# Working through a nanobody interface on a DUF4864 domain protein

The target is a DUF4864 domain-containing protein from Alphaproteobacteria, and the binder is a nanobody (VHH) of 118 residues. Every structure and every binding outcome below comes from a structure prediction model; nothing here has been measured in an assay.

Target sequence: MKISLRPIALALALALAQPAAAGDAEDIQAVIGAQIRAFQADDWAQAFTFASPMIQNMFRTPDGFGRMVRGGYPMVWRPARVEAGALEEGPAGPVQIMYFETADGARYVAAYEMLMVDGAWRINGVHIRKAPDATV

Starting binder sequence: EVQLQASGGGLVQPGGSLRLSCAASGIDVDSAFMSWYRQAPGKQREVVATIFRDGSTDYQDSVEGRFTISRDMAKNTVYLQMNSLKPEDTAVYFCNAIRLDGGLKQYWGQGTQVTVSS

Structure prediction before any mutation:
Amino acid sequence: MKISLRPIALALALALAQPAAAGDAEDIQAVIGAQIRAFQADDWAQAFTFASPMIQNMFRTPDGFGRMVRGGYPMVWRPARVEAGALEEGPAGPVQIMYFETADGARYVAAYEMLMVDGAWRINGVHIRKAPDATV
Amino acid sequence: EVQLQASGGGLVQPGGSLRLSCAASGIDVDSAFMSWYRQAPGKQREVVATIFRDGSTDYQDSVEGRFTISRDMAKNTVYLQMNSLKPEDTAVYFCNAIRLDGGLKQYWGQGTQVTVSS
């Protein structure tokens, strides 16, 4: 029996929780997922809305923010795969771990520092490092 | 360690010009987002101009057309050329660098005073 599967490009299939009165992890992951979808659509106005006031001041405009993301964080701009990891408590608030894979197979671990601003979660910092490759 | 040394401030009449310099060490000016901020008395610090890693620039609306940010990679220095100065440009000006590999960590220079008055 042969099983013939058509190649399906791995679309971003972030299985974010449906809207319900979920815990902080679900709300935080929804915010991060929404920003990543805005990045993939090159919707910098929308992407900018999820940044904290501090980050908005750094880059002043959605265009400036977009230039930072494309120039410094291409793994979040055009990921081949995105997965949520653990939600941790940091000294300045919750830290959501996220995993990214680029089309060339490189893997990254990102720590998203989250801030509650007027009842909404905002992204206040992202620390990204390349994950070690598996070694033989 | 990263160090930013801002200089070039002074007293100038309206319509005059100044050139600020920000000498960097411990960071390459073409590997970071380099910005000039200013803080007027009783006001919050605000970004005035940014030069991105690719050399493109962004300006606050109130200074666009009058101020020019530039960099010299050989001297590892960022400049702010300020023309057609107005009294409302009076502030302490600060150089800022943002490193991408450190989660948008900011580094600040000491301020240099710019005073525009007759």

## How the starting design sits

Numbering runs sequentially along each chain, so it won't match the usual antibody schemes. The nanobody sits mostly on helical target surface, a greasy patch (I55, M58, F59, M68) bordered by two arginines, R60 and R67.

CDR1 contributes F33, which packs against target F59 and M68. In CDR2, F52 lies on G64 and R67, the R53 side chain hydrogen-bonds to the backbone of G71, and D58 forms salt bridges with R60 and R67. The backbones of T57 and Y59 bond to R67 and R60, and framework V47 also rests on R60. CDR3 brings I98 and Q106 to M58, L100 to G72 and Y73, and L104 to I55, F59 and Y73.

## The CDR2 aromatic at position 52

Trial 1 is F52L. The binder's F52 lies against target G64 and the side chain of R67, so this change swaps a flat ring for a branched aliphatic chain. Affinity of the binder for the target following F52L, with the starting design as reference, is predicted to decrease. The model gives no reliable pose for L52, so its contacts can't be read. A likely reason is that leucine stays greasy but lacks the flat aromatic face that suits an arginine side chain. The starting design remains the running best.

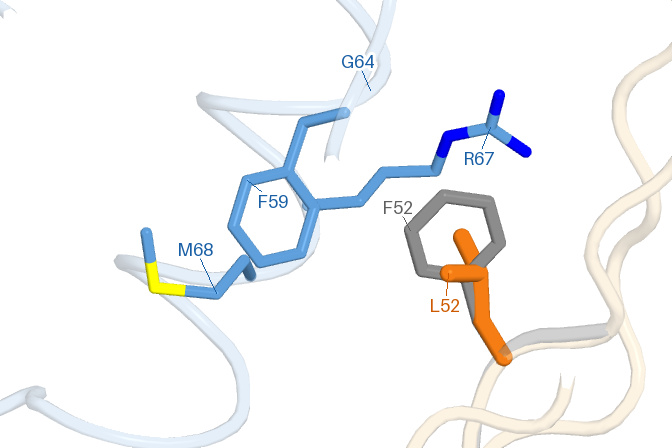
Close-up of F52L laid onto the earlier design's pose, with the old side chain in gray, the new one in orange, and target residues F59, G64, R67 and M68 in blue. The close-ups each come from a single predicted structure, whose polar contacts are dashed; only those that persist from model to model count as bonds in the text.

Trial 2 combines four changes, S31E/F52Y/R53T/L104R. S31 has no steady target contact, F52 covers G64 and R67, R53 bonds to the G71 backbone, and L104 is buried against I55, F59 and Y73. Predicted affinity after S31E/F52Y/R53T/L104R stands below that of the running best. None of the four new residues is placed with confidence. Putting a charged arginine among greasy neighbors at 104 is a plausible cost, but nothing here separates it from the other three changes. The running best is unchanged.

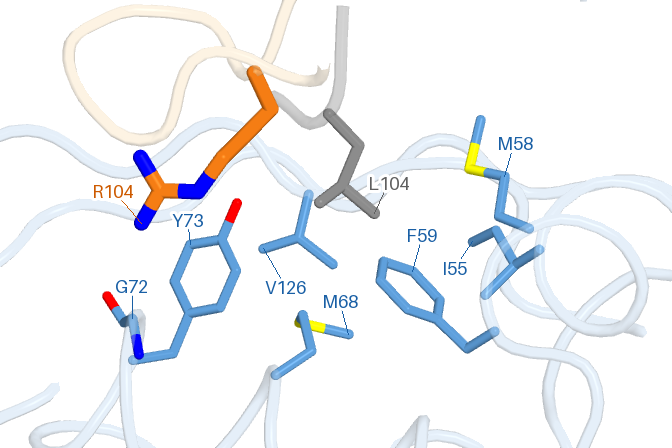
Close-up of L104R from the combined variant, laid onto the earlier design's pose, with target residues I55, M58, F59, M68, G72, Y73 and V126.

## Position 33 in CDR1

Trial 3 is F33I. The binder's F33 packs on target F59 and M68, and the change trades its ring for a smaller, branched aliphatic side chain. Looked at F33I today. Predicted call: enhances binding, and by a large margin. I33 still packs on F59 and M68, while L100 in CDR3 now reaches M68 as well. My inference is that the smaller side chain leaves room for L100 to share that methionine. F33I is carried forward in the new running best.

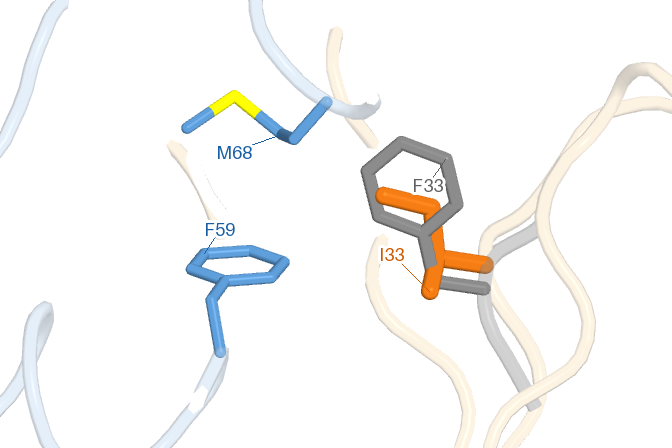
Close-up of F33I with target residues F59 and M68.

## CDR2 around the two arginines

Trial 4 is S56G. The binder's S56 hydrogen-bonds to target R67, and glycine has no side chain with which to do that. Following S56G, this binder is predicted to bind the target more tightly. G56 is left with only a marginal contact to R67, and the T57 backbone bond to R67 goes too, but D54 now forms a salt bridge with that same arginine. Exchanging neutral hydrogen bonds for a pairing of opposite charges may be what pays here. S56G joins F33I in the running best.

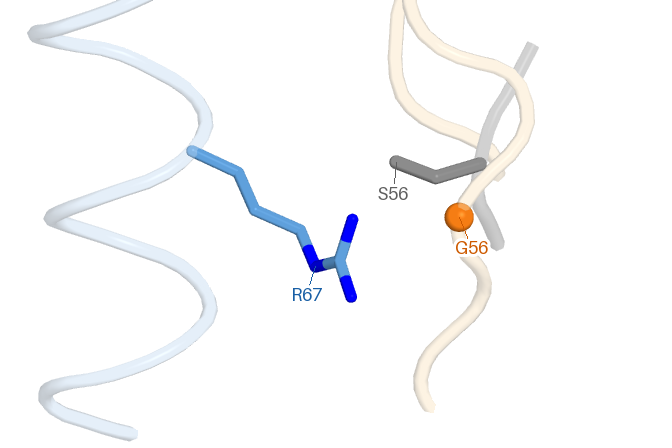
Close-up of S56G with target residue R67.

Trial 5 is F52N. In the current running best, F52 packs on target F59 as well as on G64 and R67, and the change puts a small polar amide there. Entry note: the F52N variant of this binder is predicted to bind the target far less tightly than the running best. N52 has no dependable pose. Asparagine has neither the bulk nor the greasy surface to replace the ring, which probably explains the loss. F52 stays.

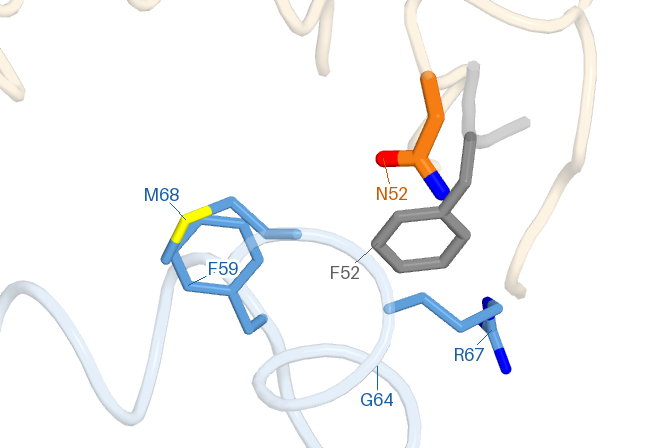
Close-up of F52N with target residues F59, G64, R67 and M68.

Trial 6 is D58G. The binder's D58 makes a salt bridge with target R60, and glycine removes the whole side chain. Affinity of the binder for the target following D58G, with the running best as reference, is predicted to decrease sharply. The model can't settle the variant's position. The simplest reading is that R60 loses the negative charge that was pairing with it. The running best keeps D58.

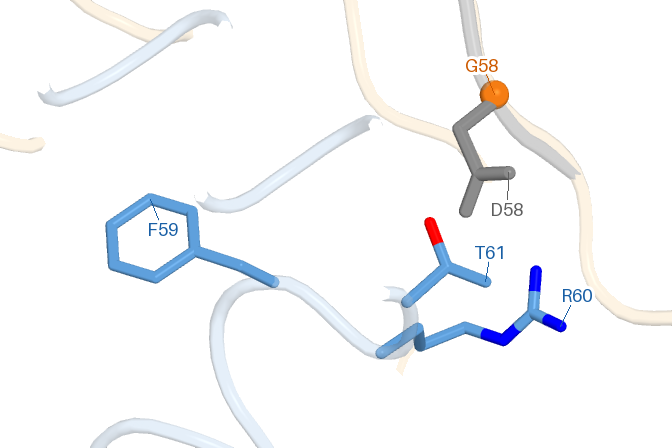
Close-up of D58G laid onto the earlier design's pose, with target residues F59, R60 and T61.

Trial 7 is R53K/D54I/L100R/G103S. R53 bonds through its side chain to the G71 backbone, D54 holds the salt bridge with R67, L100 packs on M68, G72 and Y73 with a backbone bond to Y73, and G103 only grazes Y73, V126 and H127. Predicted affinity after R53K/D54I/L100R/G103S stands far below that of the running best. No new contact can be assigned with confidence. The set removes a charge facing R67 and adds one to a greasy contact, and either could hurt, but the trial can't divide the blame. None of the four is kept.

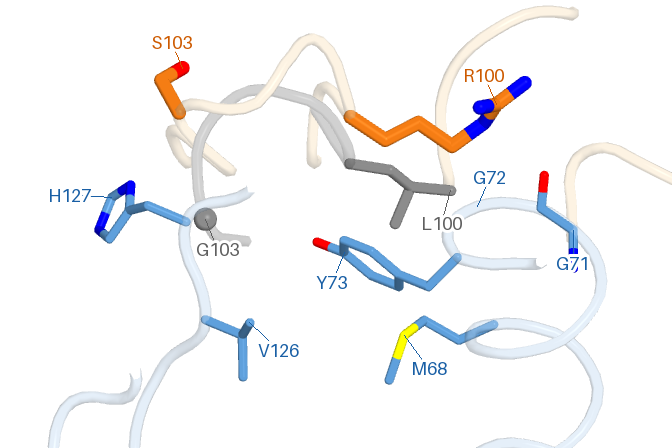
Close-up of L100R and G103S from the combined variant, laid onto the earlier design's pose, with target residues M68, G71, G72, Y73, V126 and H127.

## Position 33 and its neighbors

Trial 8 is I33F/F52V/Y59T/G103H, which includes a return to the original residue at 33. I33 packs on F59 and M68, F52 on F59, G64 and R67, the Y59 backbone bonds to R60, and G103 makes only fleeting contact with Y73, V126 and H127. Looked at I33F/F52V/Y59T/G103H today. Predicted call: reduces binding, by a lot. The pose is too uncertain to list new contacts. Valine at 52 gives up the aromatic ring, which may contribute, though four changes at once leave the cause open. The running best stands.

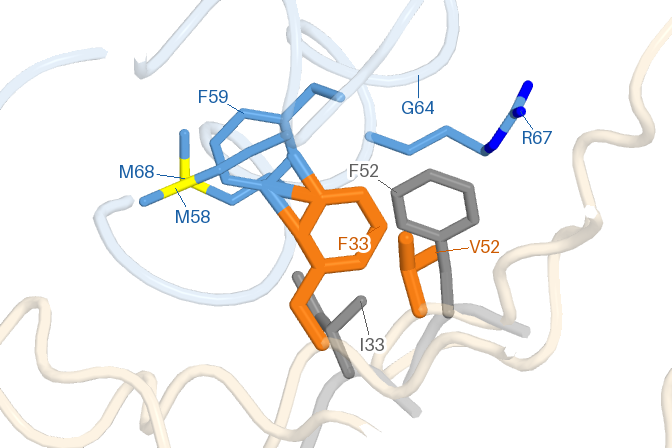
Close-up of F52V and I33F from the combined variant, with target residues M58, F59, G64, R67 and M68.

Trial 9 is I33V/R53S/D54K/I98V. I33 packs on F59 and M68, R53 bonds to the G71 backbone, D54 pairs with R67, and I98 packs on F59. Following I33V/R53S/D54K/I98V, this binder is predicted to bind the target much less tightly. Again, no trustworthy pose emerges. D54K would set a positive charge facing the positive R67, an obvious suspect, but the two trimmed isoleucines and the lost arginine can't be ruled out. All four changes are dropped.

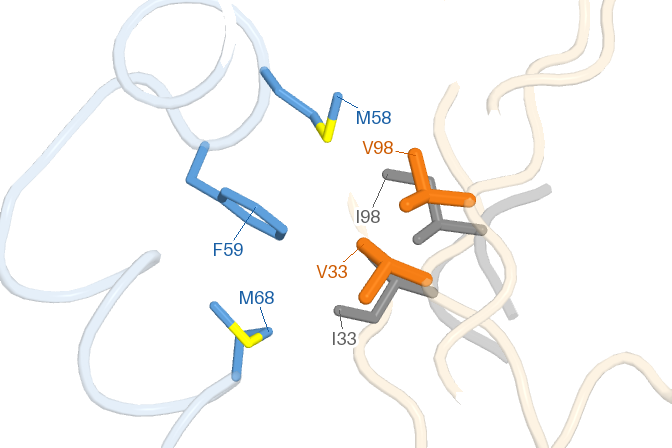
Close-up of I33V and I98V from the combined variant, with target residues M58, F59 and M68.

Trial 10 is I33F alone, testing the reversal without companions. I33 packs on target F59 and M68. Entry note: the I33F variant of this binder is predicted to bind the target far less tightly than the running best. F33 touches the same two residues, but L100 loses its packing on M68. This mirrors trial 3, and it fits the idea that the larger ring crowds out L100. Isoleucine stays at 33.

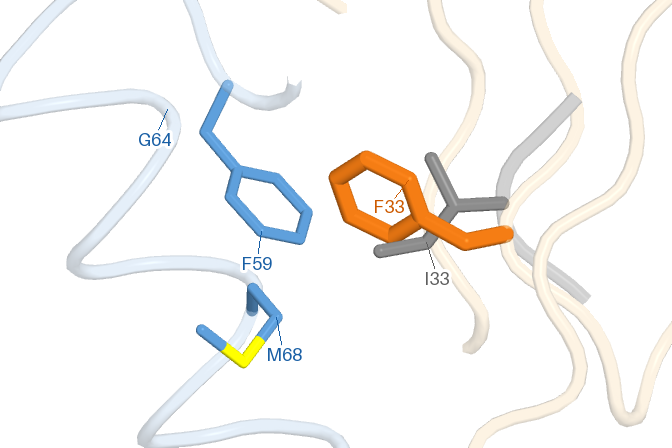
Close-up of I33F with target residues F59, G64 and M68.

Trial 11 is I33W, a still larger aromatic in place of the isoleucine that packs on F59 and M68. Affinity of the binder for the target following I33W, with the running best as reference, is predicted to decrease by a wide margin. W33 gets no firm placement. Excess size is the likely problem, in line with the phenylalanine result. The running best is unchanged.

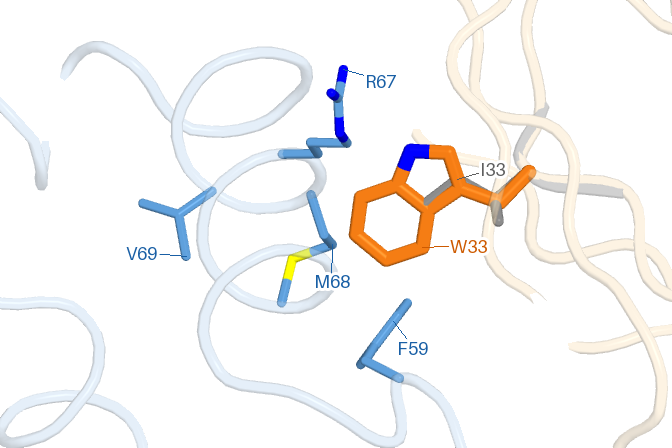
Close-up of I33W laid onto the earlier design's pose, with target residues F59, R67, M68 and V69.

## The CDR3 loop

Trial 12 is S31R/A32L/L100V/L104I. S31 and A32 in CDR1 have no steady target contact. L100 packs on M68, G72 and Y73 and bonds to Y73 through its backbone, while L104 packs on I55, F59, M68 and Y73. Predicted affinity after S31R/A32L/L100V/L104I stands above that of the running best. V100 keeps its packing but loses the backbone bond, and I104 now packs on M58 and F59. R31 and L32 still touch nothing steadily. I33 loses F59 and Q106 loses M58, while the G102 backbone gains a bond to the backbone of target I128. That new bond may help, but the changes can't be credited separately. All four enter the running best.

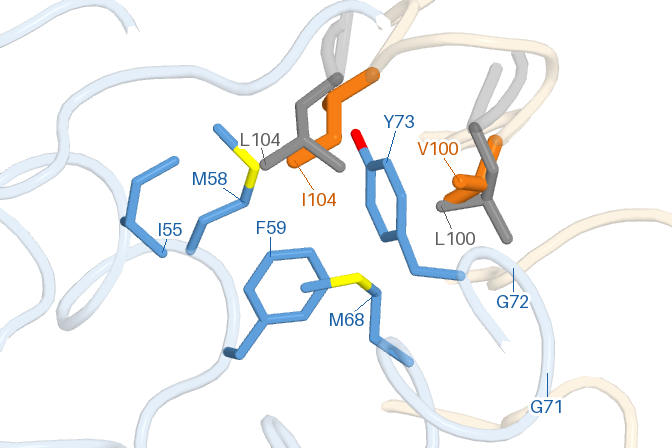
Close-up of L104I and L100V from the combined variant, with target residues I55, M58, F59, M68, G71, G72 and Y73.

Trial 13 is D101N. The binder's D101 has no steady target contact, and the change removes its charge while barely altering its size. Looked at D101N today. Predicted call: does nothing to binding. N101 has no steady contact either, so the charge at 101 probably isn't doing much for the interface. The running best stays as it is, with D101.

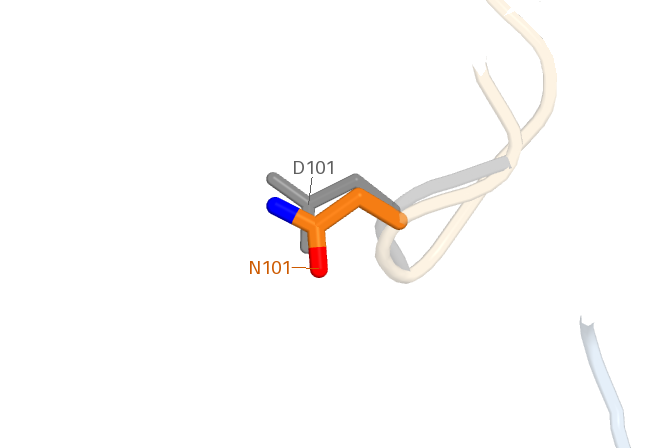
Close-up of D101N, with no target residue close enough to be drawn.

Trial 14 is G102D. The binder's G102 has no side chain, and its backbone bonds to the backbone of target I128. Following G102D, this binder is predicted to bind the target far less tightly. D102 loses that bond and merely brushes H127. V100 also comes off M68 and I104 off F59, although Q106 regains M58. A bulkier, charged residue probably doesn't fit where the backbone has to come this close. G102 is retained.

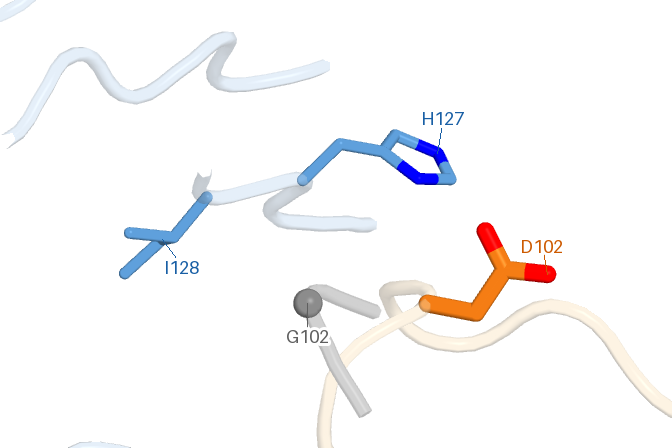
Close-up of G102D with target residues H127 and I128.

## Position 56 facing R67

Trial 15 is G56S, which restores the original serine in the current background. G56 has only slight contact with target R67. Entry note: the G56S variant of this binder is predicted to bind the target far less tightly than the running best. S56 recovers its hydrogen bond to R67, but D54 loses its salt bridge there. I104 also leaves M58, while Q106 picks it up. As in trial 4, the charged pair appears to be worth more than the serine's bond. Glycine stays at 56.

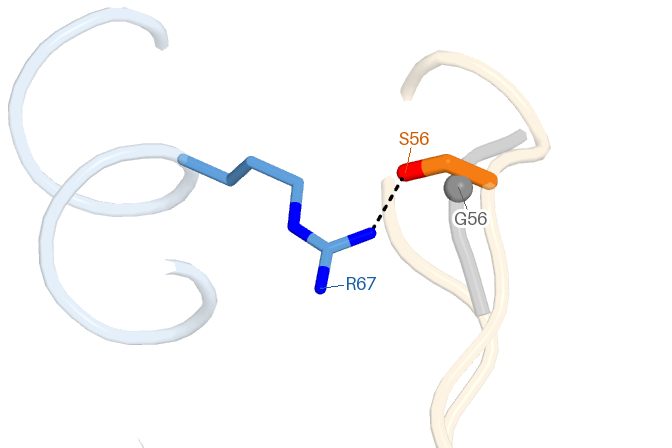
Close-up of G56S with target residue R67.

The overall best is therefore the design from trial 12, which carries S31R, A32L, F33I, S56G, L100V and L104I and is predicted to bind far more tightly than the starting design.

Final binder sequence: EVQLQASGGGLVQPGGSLRLSCAASGIDVDRLIMSWYRQAPGKQREVVATIFRDGGTDYQDSVEGRFTISRDMAKNTVYLQMNSLKPEDTAVYFCNAIRVDGGIKQYWGQGTQVTVSS

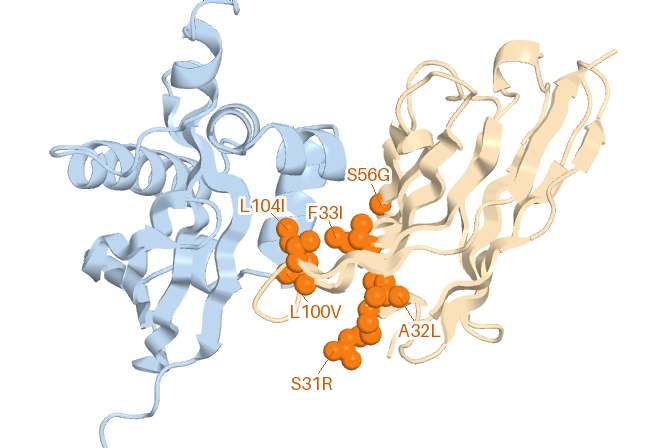
The whole final complex, with the target in pale blue, the binder in pale orange, and side chains that differ from the start as orange spheres.

## What this target wants from a binder

The predictions favor a greasy center flanked by negative charge. At 33, a mid-sized aliphatic does best: isoleucine beats phenylalanine in both directions, and tryptophan also loses. Valine failed only in company, so it remains unresolved. At 52, keep phenylalanine. Leucine and asparagine each lose on their own, while tyrosine and valine were tried only within losing combinations.

The target's arginines call for acids. D58 pairs with R60, and removing it is costly. D54 pairs with R67, and glycine at 56 goes with that pairing while serine goes with its loss. Replacing D54 itself was never tested alone.

In CDR3, 98, 100 and 104 supply aliphatic packing around M58, F59, M68 and Y73. Valine at 100 and isoleucine at 104 arrived in a winning group, so their individual worth is unknown. Arginine at either position appeared only in losing groups, but a charge in such greasy surroundings is a sensible thing to avoid. Keep glycine at 102, where the backbone meets I128 and aspartate is predicted to cost a great deal. Position 101 looks tolerant, at least of asparagine.